Nanobody changes against an XS domain-containing protein

The target is an XS domain-containing protein from the flowering plant group Pentapetalae, possibly just one domain of it. The binder is a 125-residue nanobody. All structures and outcomes here are model predictions, unverified by measurement.

Target: MWPPMVVIMNTQLEQDENEKWLGMGNQELLDNFKDYEKDVKARHSYGPKGHRGMSVLIFESSVVGYMEAERLNKHFENEGTDRDAWDQSLRRILYYPGGQRQLYGYMATKRDLDFFNQHCQGKSKLKFELVSYHERVVNELKQMNENNQQLIWYKNKIAKEQMHSKALEESFTLVSQRLRKE

Starting nanobody: QVQLVESGGGSVQAGGSLRLSCAASGRTDIIYAMAWFRQAPGKERENVAVIYWSDGKAYYAESVKGRFTISRDNAKNTVYLQMNSLKPEDTAVYYCAATRVDTDDYFDEGIYNYWGQGTQVTVSS

Here is the predicted structure of the unmutated complex.
């Protein structure tokens, strides 16, 4: 899915006097993720009752942006605050002792984005492409074959970071196969 | 709370100009952006223009680019919509709106927390 997106859950705050839910904004949300891509964009899901408790971080539409999104996804998995933890509503911790909010997060799927878009109109809908990771990597390699210097740089970067990701393993294999054929 | 009061609506001939004003009062320190929306009879409400409070950057719907200008007066907490070269299709109720939401989409009316009562703009052929 492109651009790469990470769903952030538990971003709803309190109700206002009209029973409309308030929620986290970009500054409050992104302050939790300062060690990731600097140009990450944020969107928040709204409906008739206000904020829906769902936000989305939108990474750069590139292999580098995907690696940053996957690194964040892995962080949530390692913390035990991923999709499975969020879906177990009876065991969901919303606040730490001391009152700090616990955020949950996971790599976005089409179903997640269709849910986000449920109340959006026209140009406000999140746009995405259902291009496989394999196709995206192959297309970037074809563009890079016109510039071998950039190809070497990306290959080295992927190799340095792939030890922690199955998706990066698949990318490295595809890159290596492509280079042997090209 | 934030309260918004629109003024400056009225009737004008096609090709004419109007300037709408929106005075904000109350907790104006929490505003991230202000916008103008409009609703013609039988149509959905649509975004016309947005101005960011922090840097004053403005954004426009394609239907009004080059004809409308959104601006603000920081000293008066007031936002203006200068409407030039008006057409009959600009006839609508114009609403001022403000948001306390920090987001990367300012066209979504769902993020706007505070709304004025609206002011009628009528453009005759």
């Amino acid at each position: 899915m492109w651009p790469p997106m990470v769903v952030i859950m538990n971003t709803q705050l309190e109700q206002d006097e009209n029973e409309k839910w308030l929620g986290m904004g970009n500054q409050e949300l992104l302050d939790n993720f300062k060690d990731y891509e600097k140009d990450v964009k944020a969107r928040h899901s709204y409906g008739p009752k206000g904020h829906r408790g769902m936000s989305v971080l939108i990474f750069e539409s590139s292999v580098v942006g995907y690696m940053e999104a996957e690194r964040l996804n892995k962080h949530f998995e390692n913390e035990g605050t991923d999709r499975d933890a969020w879906d177990q509503s009876l065991r969901r911790i919303l606040y730490y002792p001391g009152g700090q909010r616990q955020l949950y997060g996971y790599m976005a799927t089409k179903r997640d984005l269709d849910f986000f878009n449920q109340h959006c109109q026209g140009k406000s809908k999140l746009k995405f492409e259902l291009v496989s990771y394999h196709e995206r990597v192959v297309n970037e390699l074809k563009q890079m074959n016109e510039n071998n210097q950039q190809l070497i740089w990306y290959k080295n970067k992927i190799a340095k970071e792939q030890m922690h990701s199955k998706a990066l393993e698949e990318s490295f294999t595809l890159v290596s196969q492509r280079l042997r054929k090209e | 709370q934030v309260q918004l009061v629109e003024s400056g609506g009225g009737s004008v001939q096609a090709g004419g100009s109007l300037r709408l004003s929106c005075a904000a009062s109350g907790r104006t320190d929490i505003i991230y952006a202000m916008a103008w929306f409009r609703q013609a009879p039988g149509k959905e409400r649509e975004n016309v223009a947005v101005i960011y409070w922090s840097d004053g950057k403005a954004y426009y719907a394609e239907s009004v680019k080059g004809r409308f200008t959104i601006s603000r007066d920081n000293a008066k907490n007031t936002v203006y919509l200068q409407m030039n070269s008006l057409k009959p299709e600009d006839t609508a109720v114009y609403y001022c709106a403000a948001t306390r939401v920090d987001t990367d989409d300012y066209f979504d009316e769902g993020i706007y927390n505070y709304w004025g009562q609206g002011t009628q703009v009528t453009v005759s052929s």

The site takes in target residues D16 to Q27, strand residues R43 and H44 with the loop after them, and a loop around K123 and S124. The nanobody meets it mainly through CDR3. Numbering is sequential along each chain, not an antibody scheme. Changes are always in the binder, and each candidate is compared with the parent, the best design so far.

The first candidate carries D105→Q and I111→A in CDR3. D105 forms a salt bridge with target R43 and hydrogen-bonds to S124, while I111 rests on target Y46. Checked in silico, the pair looks like an upgrade and becomes the parent. The pose shifts: Q105 lies against R43 and H44 and bonds to the H44 backbone, and A111 still reaches Y46. Binder D104 takes over the R43 salt bridge, binder R100 pairs with target E14, and framework E44 bonds to target Q121. The gain may come from this rearrangement as a whole.

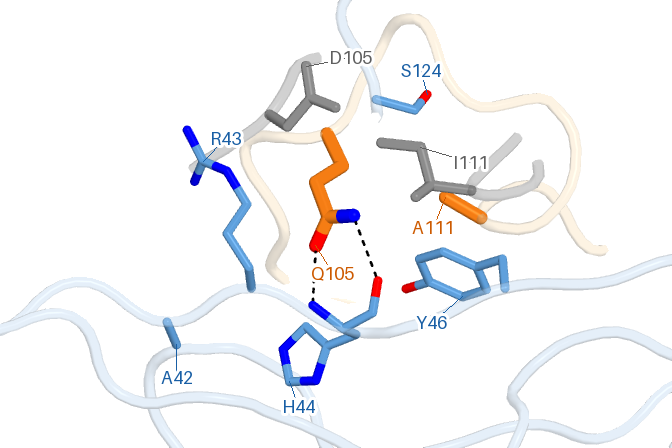
D105→Q and I111→A near target R43, H44, Y46 and S124, with old side chains gray, new ones orange and target residues blue. Only one of the repeated predictions is pictured each time, with dashes for its possible hydrogen bonds; the discussion ignores those that don't recur across predictions.

Next come D102→L, F107→L, D108→G and G110→P. D102 bonds to the backbone of target N26 and Q27, F107 lies against K123 and S124, D108 touches Y46 and bonds to S124, and G110 grazes Y46 and G50. The set seems to diminish predicted affinity sharply and is dropped. The model cannot place this binder reliably. Lost polar side chains or a loop constrained by proline could be responsible.

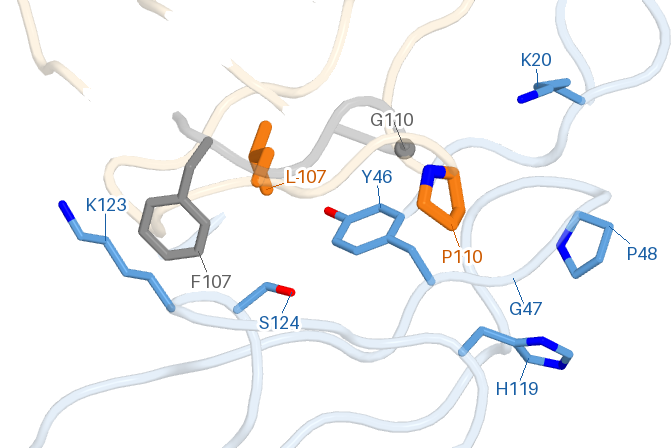
G110→P and F107→L near target Y46, H119, K123 and S124.

Let's talk about V101→W, where the valine only brushes target G23, M24 and G25. It hurts predicted binding, so the parent stays. W101 reaches target L22, but binder N113 loses that contact, and the R100–E14 salt bridge and D108–S124 hydrogen bond disappear. The large ring probably displaces its neighbors.

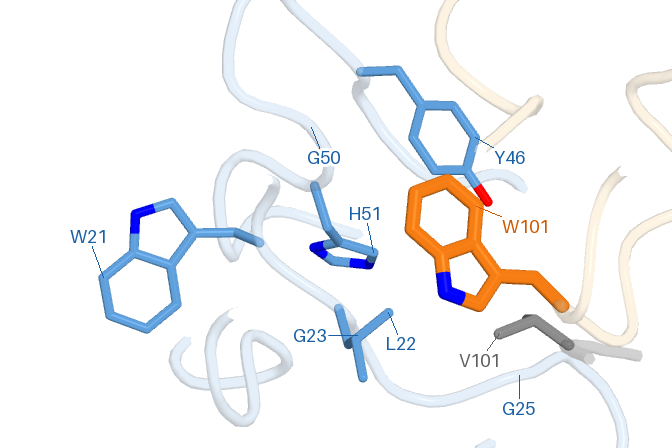
V101→W beside target L22, G23 and G25.

T103→K and G110→A alter two lightly engaged residues, T103 near target N26, H44 and Y46, and G110 near Y46 and G50. Against the target, they make for a much worse binder in the model and are discarded. No dependable pose emerges. A lysine might be unwelcome near target R43, but the contacts do not settle the cause.

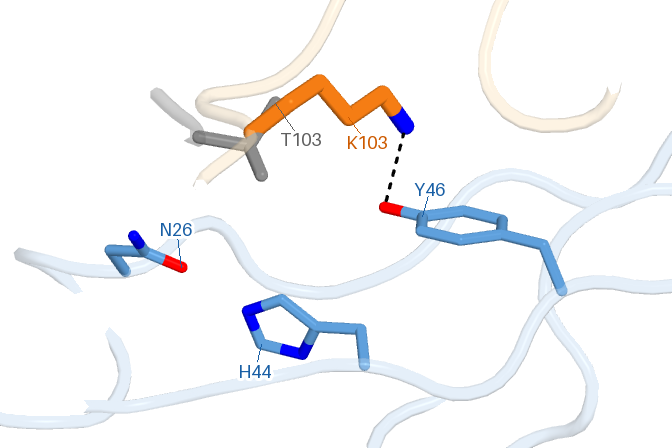
T103→K near target N26, H44 and Y46.

Note re R100→N and D102→G, which replace the arginine meeting target E14 and L22 and the aspartate bonded to N26 and Q27: the pair weakens predicted affinity and is not kept. N100 loses the salt bridge and hardly reaches L22. G102 retains the backbone bond with N26 but has no side chain to offer Q27. Either loss could matter.

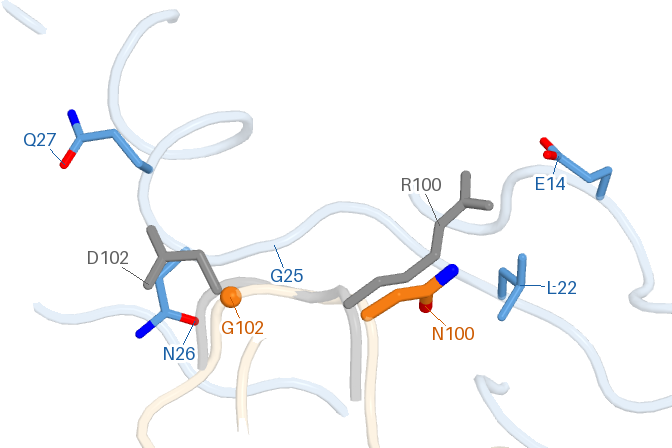
D102→G and R100→N with target E14, L22, N26 and Q27.

Another candidate combines D102→I, T103→L, G110→S and A111→S. The outgoing D102 bonds to target N26 and Q27, T103 and G110 sit at the edge of Y46, and A111 rests on it. Checked in silico, this looks like a major downgrade, and the parent stands. Its placement is too uncertain to read contacts from. As with leucine, isoleucine at 102 cannot make a side-chain hydrogen bond, though the other changes may contribute.

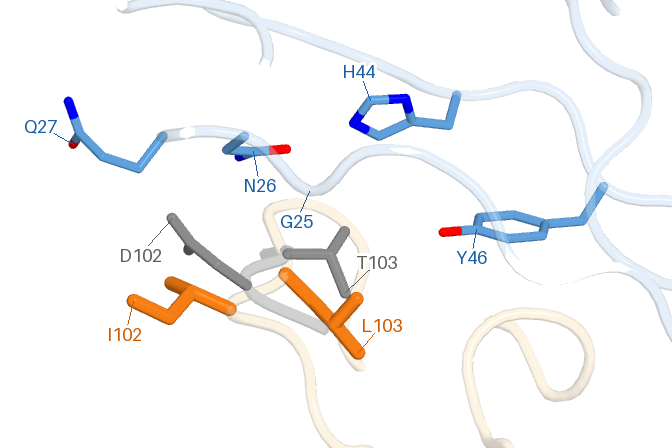
D102→I and T103→L, overlaid on the parent's pose, near target N26, Q27, H44 and Y46.

G110→Y puts an aromatic ring where glycine only skims target Y46 and G50. It seems to enhance predicted affinity and is carried forward. Y110 lies against target Y46, G47, P48 and H119. That broad contact apparently outweighs losing the R100–E14 salt bridge and the hold of binder F107 and D108 on target S124. Glycine is therefore not required here, and proline, alanine and serine may have been too small to offer the same benefit.

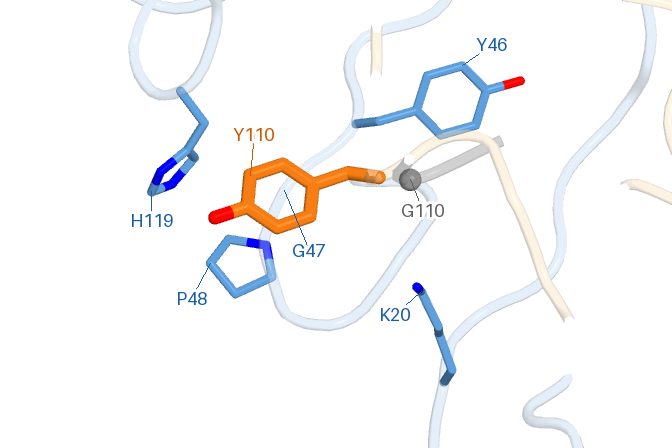
G110→Y against target Y46, G47, P48 and H119.

Let's talk about A58→T and V101→T. A58, in CDR2, has no lasting target contact, and V101 brushes target G23 to G25 and Y46. The pair helps predicted binding and joins the parent. T58 stays clear of the target and T101 keeps the same light touch, so contacts do not explain the gain. Unlike tryptophan, threonine does preserve roughly the shape of valine.

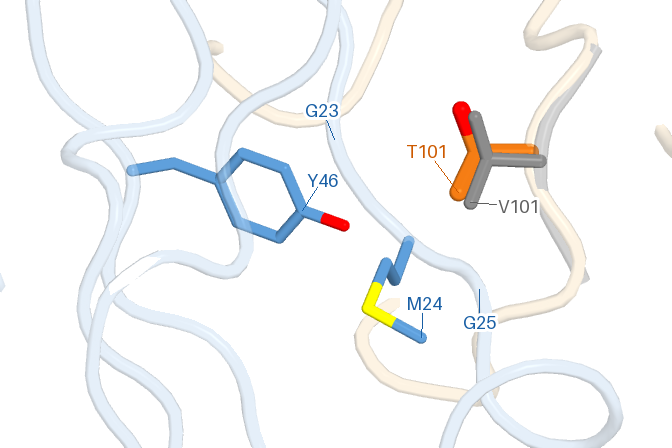
V101→T beside target G23, M24, G25 and Y46.

D102→H and Y114→H replace the aspartate at target N26 and Q27 and a tyrosine that leans on and hydrogen-bonds to target E17. Against the target, they make for a far worse predicted binder and are rejected. H102 keeps the N26 backbone bond but loses Q27, and H114 only grazes E17 and N18. Loosening two separate anchors probably explains the drop.

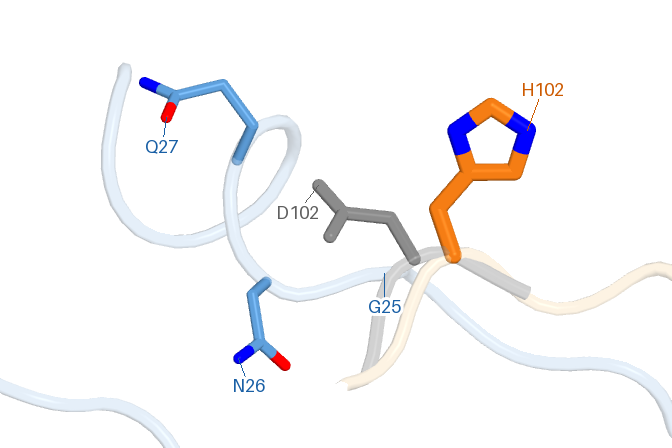
D102→H near target G25, N26 and Q27.

Note re Y52→R, at a CDR2 position with no consistent target contact: it leaves predicted affinity about as is and is not adopted. R52 also stays out of reach, which likely explains the indifference. A new backbone bond from binder Y112 to target K20 brings no clear benefit.

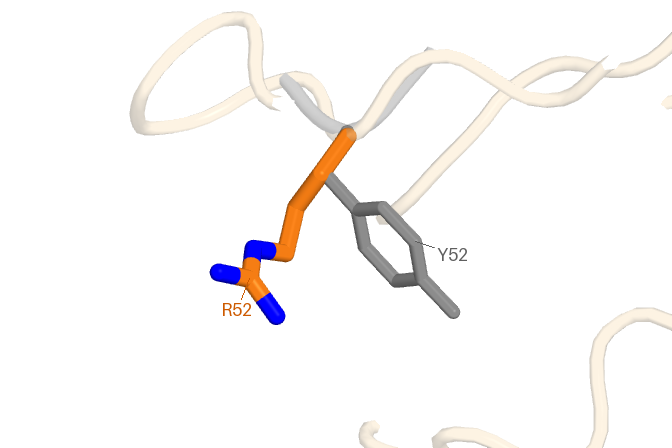
Y52→R, with no target residue close enough to draw.

Next are Q105→P and Y114→N. Q105 lies along target R43, H44 and Y46 and bonds to the H44 backbone, while Y114 holds target E17. Checked in silico, the pair looks like a downgrade and is set aside. P105 touches R43 and S124 but cannot donate a hydrogen bond, and N114 scarcely reaches E17. Binder Q1 also loses its bond to E17. A new R100–E17 salt bridge and contact between binder T103 and target Y46 apparently do not compensate.

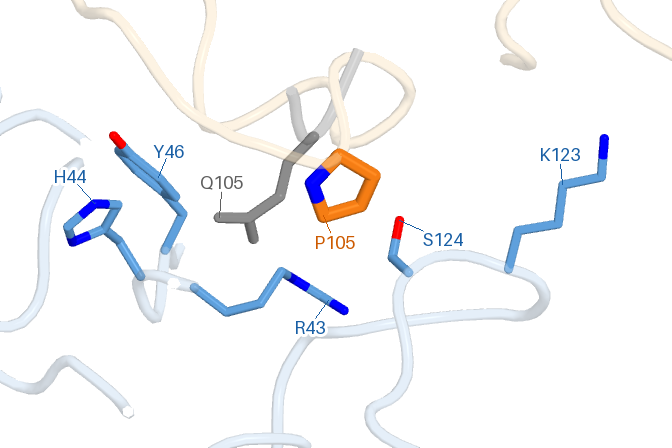
Q105→P near target R43, H44, Y46 and S124.

Q105→Y and A111→V enlarge the glutamine bonded to target H44 and the alanine resting on Y46. They seem to diminish predicted affinity greatly, so the parent is unchanged. Y105 bonds to R43 and touches S124 but, like proline, gives up H44. V111 still meets Y46, while binder D108 no longer does. Losing the H44 bond is a plausible cause, as is the added bulk.

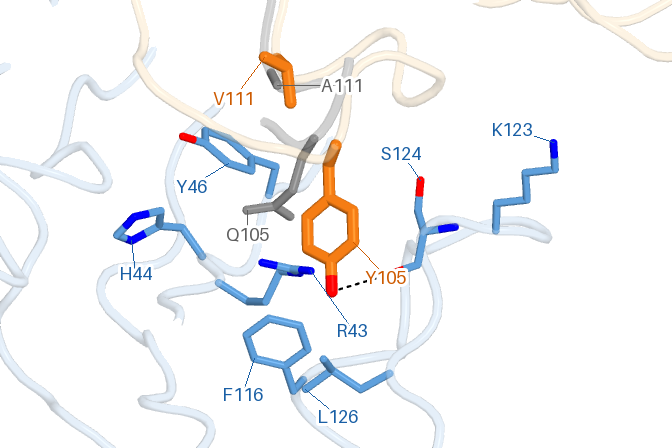
Q105→Y and A111→V among target R43, H44, Y46 and S124.

Let's talk about R100→L, T101→S, T103→Y and Y114→S. R100 rests on target L22, T101 and T103 lightly touch the region around G25, N26 and Y46, and Y114 bonds to E17. The set badly hurts predicted binding and is dropped. L100 and S114 lose steady contact, S101 and Y103 make only glancing ones, and binder D108 leaves target Y46. Binder D102 gains target G25, but releasing both L22 and E17 probably costs more.

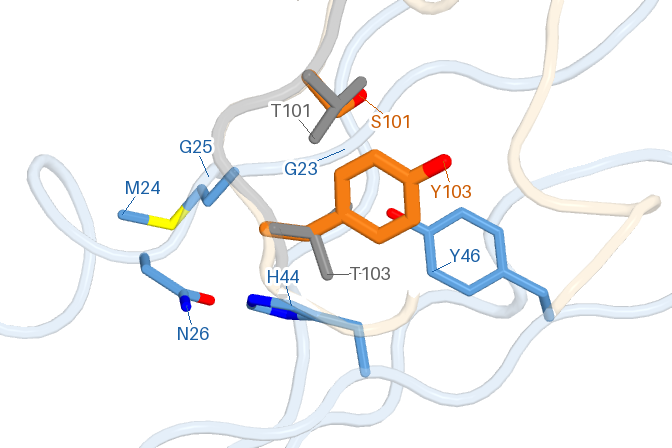
T101→S and T103→Y near target G23, G25, N26, H44 and Y46.

Y52→R returns alongside T99→M, Y106→F and N113→S. Of the old residues only N113 regularly meets the target, brushing D16, N18 and L22. Against the target, the set makes for a better predicted binder and becomes the parent. S113 grazes D16 and L22, and the others remain out of contact. Binder D102 gains target G25 and further bonds to N26, although the D104–R43 salt bridge and D108–Y46 contact go. The benefit may be indirect, through CDR3 shape, and no single change can be credited.

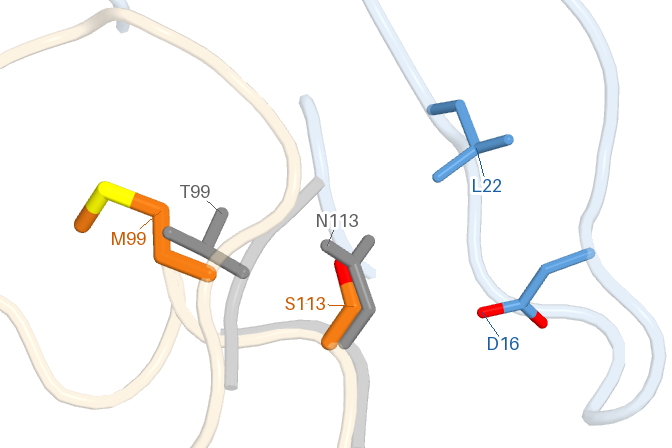
N113→S and T99→M, with target D16 and L22.

Note re D102→E and F107→Y, where D102 grips target G25 to Q27 and F107 lies against K123: predicted affinity stays about as is, and the parent is retained. E102 still bonds to the N26 and Q27 backbone, and Y107 still meets K123. Binder D104 regains target R43 and bonds to N26, while binder T103 trades one N26 bond for another and leaves H44 and Y46. Preserving the acid and the ring likely keeps things in balance.

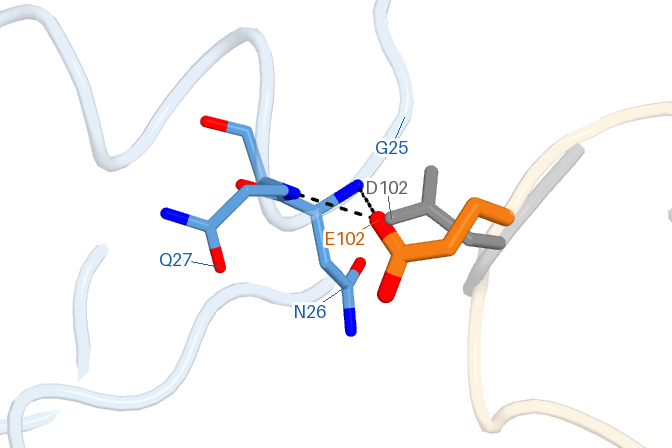
D102→E near target G25, N26 and Q27.

The best design overall carries Y52→R, A58→T, T99→M, V101→T, D105→Q, Y106→F, G110→Y, I111→A and N113→S. It is predicted to bind far better than the start, with a confidently modelled interface.

Final nanobody: QVQLVESGGGSVQAGGSLRLSCAASGRTDIIYAMAWFRQAPGKERENVAVIRWSDGKTYYAESVKGRFTISRDNAKNTVYLQMNSLKPEDTAVYYCAAMRTDTDQFFDEYAYSYWGQGTQVTVSS

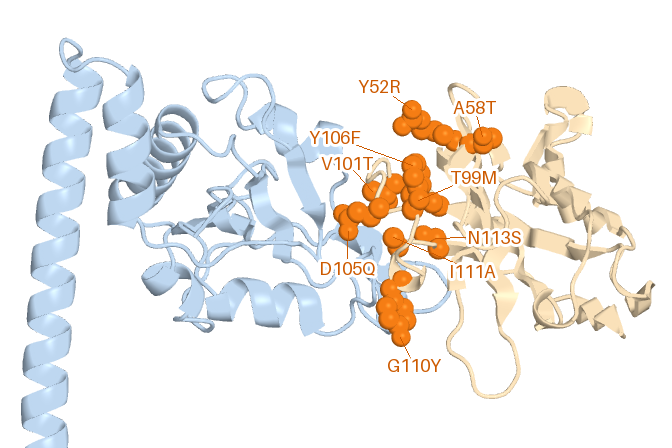
The final complex, with the target pale blue, the binder pale orange and changed side chains as orange spheres.

The predictions favor an acid at binder 102 for the backbone of target N26 and Q27, glutamine at 105 for the H44 backbone, and tyrosine at 110 across Y46 to P48 and H119. They also favor an aromatic at 107 against target K123, arginine at 100 over L22, tyrosine at 114 for E17, and compact residues at 101, 103 and 111. Individual salt bridges appear expendable. The things to avoid are tryptophan at 101, losing the acid at 102, proline or tyrosine at 105, and shortening 114. Only the first of these is tested alone, so the others are inferences from combined changes.